Substitutions in an antibody Fv against a CsbD-like protein

The target is a CsbD-like protein from Advenella: MIIFKNKWKADAFKVILKERWINLSTDELTEIGGDPEKLMSILQFDYGYPRKAAEREVKSFWASYSAAHV

The starting Fv, with heavy and light chains each numbered sequentially: VH: EVQLQESGAELVRPGTSVKMSCKAAGYTFTKVRIGWVKQRPGHGLEWIGDIHLGNRNINYNEKFKGKATLTADTSSSTAYMQLSSLTSEDSALYYCARLYFGDGIITDYWGQGTLVTVSA VL: DIVMTQSPASLSASVGETVTITCRASENINNKLTWYQQKQGKSPQLLVYNADNLAEGVPSRFSGSGSGTQFSLKINSLQPEDFGSYYCQHLYDTPYTFGTGTKLEIK

All structures and outcomes here are computed rather than measured, and changes in binding reflect how a predictive model rates each variant's interface.

1. Heavy Y100→T and F101→Y, in CDR-H3, together give a better predicted binder and become the incumbent. Position 100 only grazes target F45 with either residue. Y101 keeps the phenylalanine's packing on target S41 and F45 and adds I42, so this helical patch appears to suit an aromatic ring. Heavy K31 shifts from target E31 toward N23 and E28, while heavy H52 loses its packing on F45 and its hydrogen bond to D46. Neither substitution can be credited alone.

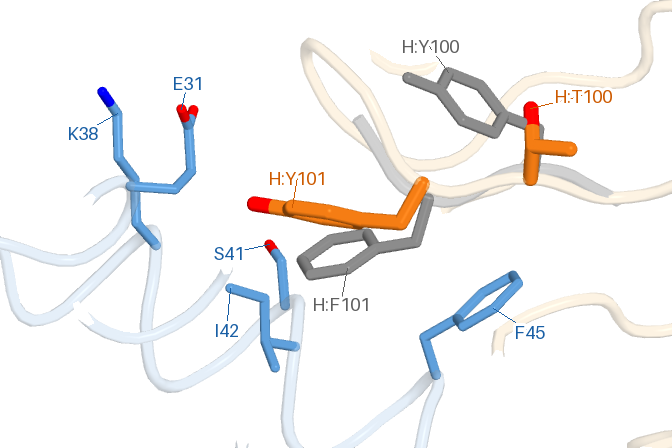
Heavy F101→Y and Y100→T near target S41, I42 and F45, with the old binder laid onto the new pose; old side chains are gray, new ones orange and target residues blue. In every panel, a dashed line is a polar contact in that particular model; a bond that most other predictions lack is treated as absent in the text.

2. Light Y96→W, in CDR-L3, ranks higher and is carried forward. Neither residue makes steady contact with the target, but heavy H52 regains its packing on target F45. The larger ring may act indirectly, by supporting neighbouring loops.

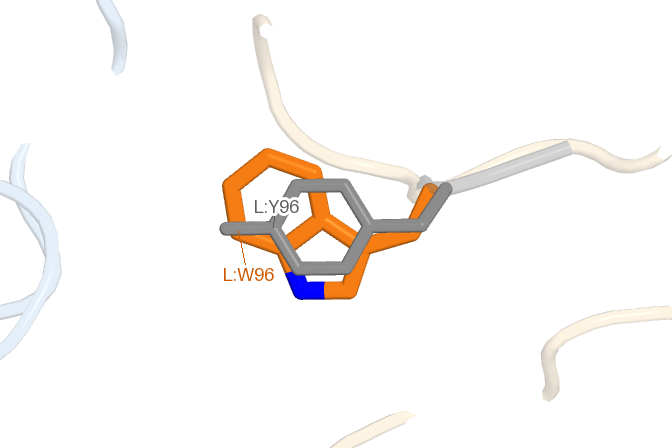
Light Y96→W, with no target residue close enough to be drawn.

3. Heavy K31→F in CDR-H1 and N57→T in CDR-H2 rank far worse, and the incumbent stands. K31 forms salt bridges with target E28 and D46 and a hydrogen bond to the N23 backbone, whereas phenylalanine merely packs on S25. Threonine also gives up the hydrogen bond from N57 to the target Y47 backbone. Removing a positive charge from an acidic patch is a plausible cause, although both substitutions may contribute.

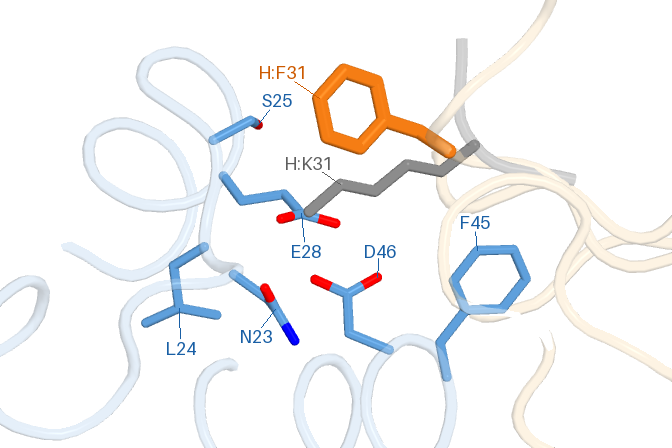
Heavy K31→F beside target N23, S25, E28 and D46.

4. With heavy K31→R and light N30→L, predicted binding is essentially unchanged, and neither is adopted. Arginine keeps the charge and the salt bridge to target D46, but pairs with E31 in place of E28 and loses the N23 hydrogen bond. In CDR-L1, leucine brushes target E37 as well as R51, which the asparagine already skims. Heavy L99 gains packing on target F45.

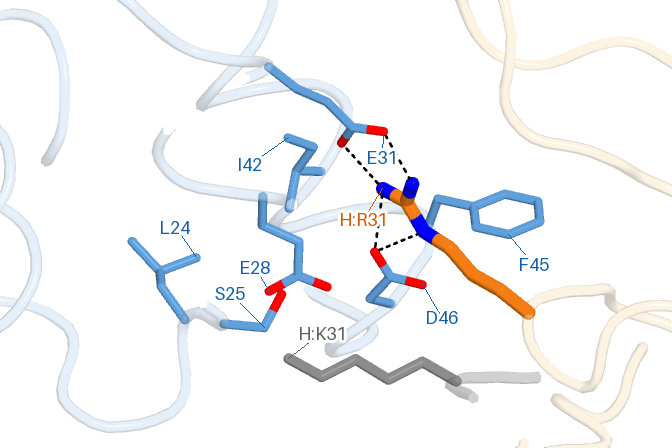
Heavy K31→R among target E28, E31 and D46.

5. Heavy T100→L and Y101→L are jointly predicted to be harmful and are set aside. L100 stays at the margin of target F45, and L101 packs on S41, I42 and F45 just as the tyrosine does. Elsewhere, the light chain gains polar contacts with target K52 and E55, but heavy K31 and N57 lose their hydrogen bonds to the target backbone. Leucine may fill the patch less well than a flat ring, subtly shifting the pose.

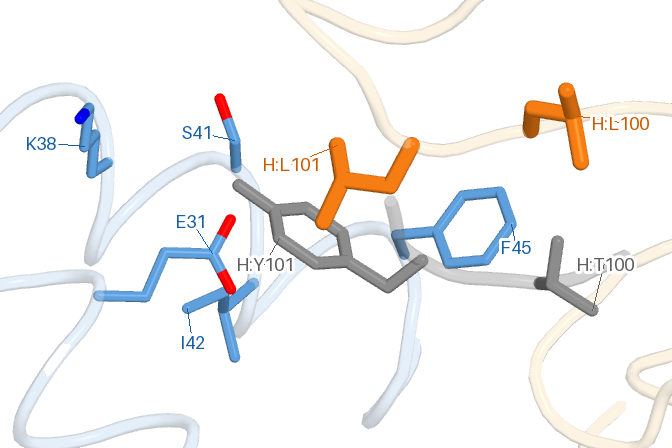
Heavy Y101→L and T100→L against target S41, I42 and F45.

6. Heavy K31→Y with N55→K makes a poorer predicted binder, so the incumbent remains. Tyrosine forfeits the lysine's salt bridges and hydrogen bond for a glancing contact with target F45. In CDR-H2, K55 packs on target N23 and D46 but lacks the asparagine's bond to the D46 backbone, which heavy N57 takes up at the expense of Y47. A lysine at 55 apparently does not make up for the one removed at 31.

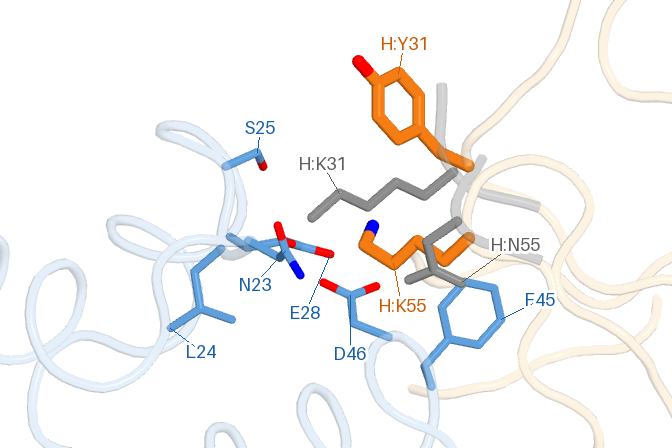
Heavy K31→Y and N55→K near target N23, E28, F45 and D46.

7. Light N30→L, now on its own, ranks better and joins the incumbent. Leucine again lies lightly against target E37 and R51. Nearby light K32 gains a hydrogen bond to target S41, though heavy H52 loses its packing on F45. The nonpolar side chain may help seat CDR-L1 against the helix. This result also suggests that heavy K31→R cancels the benefit in variant 4.

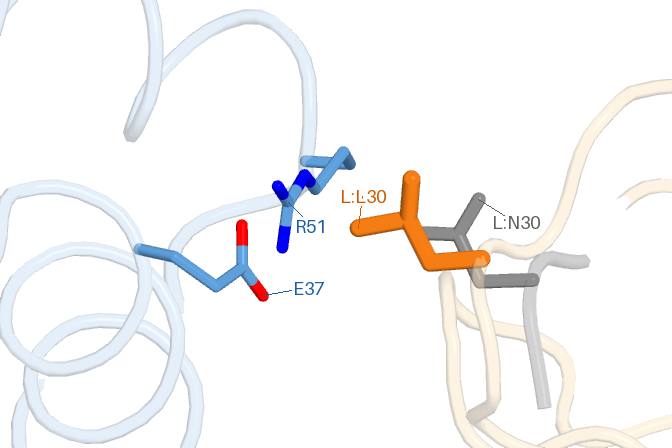
Light N30→L beside target E37 and R51.

8. Heavy V32→I, in CDR-H1, is predicted to be harmless but brings no gain, and valine is retained. Both residues sit at the fringe of target F45, so the extra carbon finds little to pack against. Heavy N57 loses its bond to the target Y47 backbone without evident cost.

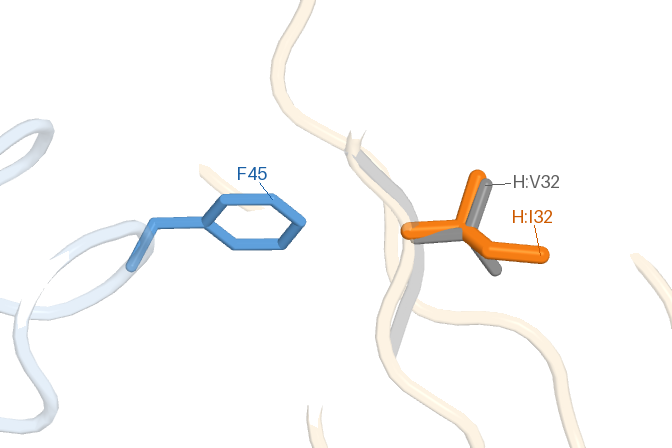
Heavy V32→I near target F45.

9. Heavy R33→Y, also in CDR-H1, ranks far lower and is discarded. Like arginine, tyrosine packs on target F45 and hydrogen-bonds to its backbone, so the damage seems to lie around it. Heavy N55 and N57 lose their bonds to the target backbone, heavy K31 no longer packs on E28, and heavy D103 comes close to the like-charged target E31. The rigid ring may displace the loops, and the lost positive charge may matter on this acidic face.

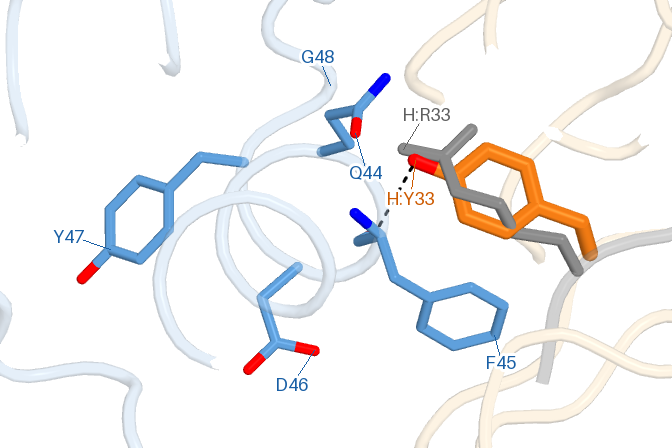
Heavy R33→Y beside target Q44, F45, D46 and Y47.

10. Predicted binding is greatly reduced by heavy V32→L with R33→Y, and the incumbent is kept. The model cannot place this variant reliably, so no new contacts can be described. Since R33→Y alone ranks far lower, losing the arginine that rests on target F45 is probably sufficient explanation.

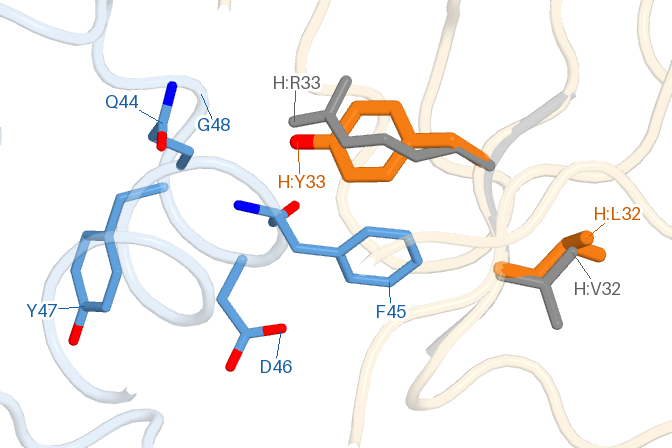
Heavy R33→Y and V32→L near target F45 and D46, with the variant laid onto the earlier design's pose.

11. Heavy R33→K and, in CDR-H3, I105→Y rank far worse and are not retained. Both new residues still pack on target F45. K33 bonds to the backbone of Q44 as well as F45, and Y105 to that of S41 and F45. Heavy H52 and N59 also gain contacts, while light Y92 loses its backbone hydrogen bond to target Q44. These contacts do not readily explain so large a drop, but keeping a positive charge at 33 does not protect this pair.

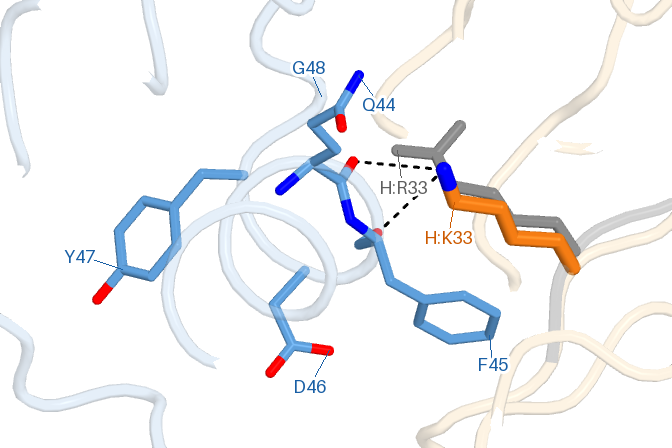
Heavy R33→K beside target Q44, F45 and D46.

12. Heavy N59→S, in CDR-H2, ranks lower, and asparagine stays. N59 only skims G48, in a target loop, and the shorter serine makes no steady contact. That small loss is a weak explanation, so the asparagine may also help shape its own loop.

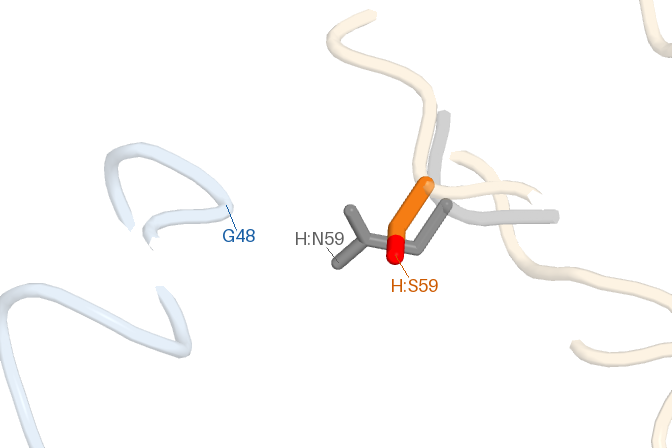
Heavy N59→S near target G48.

13. Light Y92→S, in CDR-L3, is a poorer predicted binder and is dropped. The backbone hydrogen bond to target Q44 survives, but the ring's packing on R51 and its hydroxyl's bond to E55 do not, and light K32 loses its bond to target S41. New hydrogen bonds to R51 from S92 and the light N28 backbone apparently cannot replace the tyrosine's surface and reach.

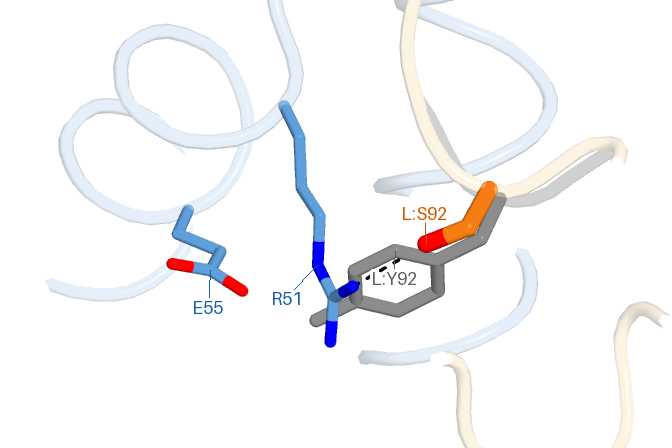
Light Y92→S beside target R51 and E55.

14. Predicted binding is improved by heavy F29→S in CDR-H1 with D103→G in CDR-H3, and the pair enters the incumbent. Position 29 has no steady target contact before or after. D103 has none either, but glycine just reaches target E31. Heavy Y101 now packs on E31 and hydrogen-bonds to S41, while light K32 loses its bond to S41. Removing a carboxylate near E31 may let CDR-H3 settle closer, although no variant separates this from F29→S.

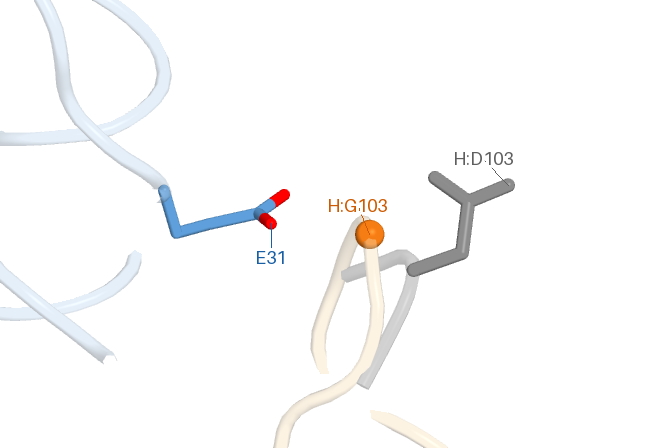
Heavy D103→G near target E31.

15. Heavy I34→M in CDR-H1 and I106→L in CDR-H3 rank about level with the incumbent, which is retained. Neither position engages the target steadily with either residue, consistent with tolerance of these conservative changes, although heavy Y101 loses its packing on target F45.

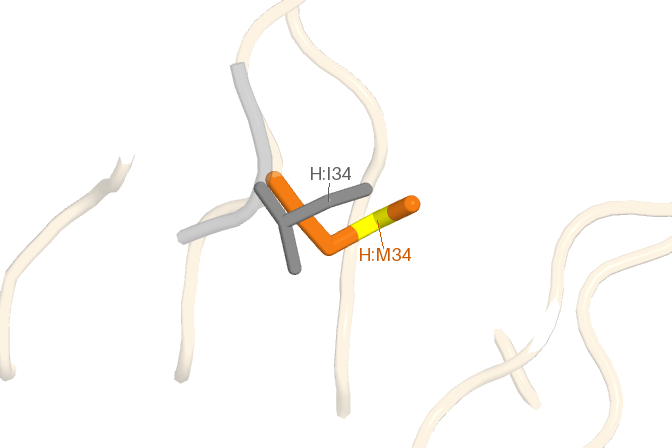
Heavy I34→M, with no target residue close enough to be drawn.

The best design is variant 14, which carries heavy F29→S, Y100→T, F101→Y and D103→G with light N30→L and Y96→W. It ranks far better than the start, and its interface is predicted with confidence.

Its sequence is: VH: EVQLQESGAELVRPGTSVKMSCKAAGYTSTKVRIGWVKQRPGHGLEWIGDIHLGNRNINYNEKFKGKATLTADTSSSTAYMQLSSLTSEDSALYYCARLTYGGGIITDYWGQGTLVTVSA VL: DIVMTQSPASLSASVGETVTITCRASENILNKLTWYQQKQGKSPQLLVYNADNLAEGVPSRFSGSGSGTQFSLKINSLQPEDFGSYYCQHLYDTPWTFGTGTKLEIK

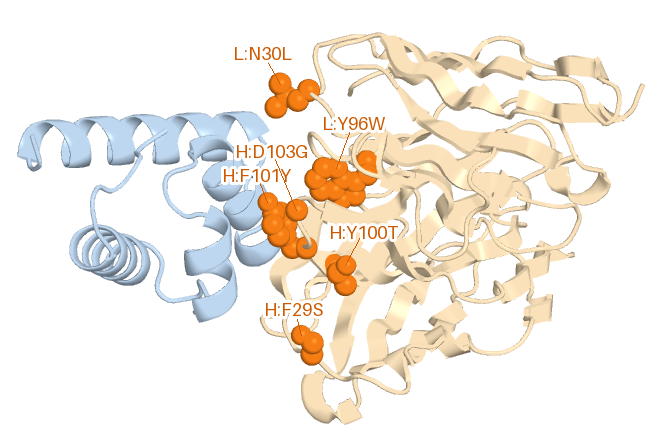
The final complex, with the target pale blue, the binder pale orange and side chains that differ from the start shown as orange spheres.

The predictions favor a binder that surrounds target F45 with heavy R33, a compact hydrophobic I105 and an aromatic Y101 that also covers E31, S41 and I42. The acidic E28 and D46 are best met by lysine at heavy 31, with H52 packing on D46 and asparagines at heavy 55 and 57 bonding to the D46 and Y47 backbone. On the light chain, the predictions favor tyrosine at 92 spanning target Q44, R51 and E55, and leucine at 30 against E37. The final model also has light K32 paired with E37 and D93 against R51, while tryptophan at light 96 appears to help indirectly. They argue against replacing heavy R33, shortening heavy N59 or light Y92 and, less certainly because these changes come in pairs, against aromatics at heavy 31, leucine at heavy 101 or an acidic side chain near target E31.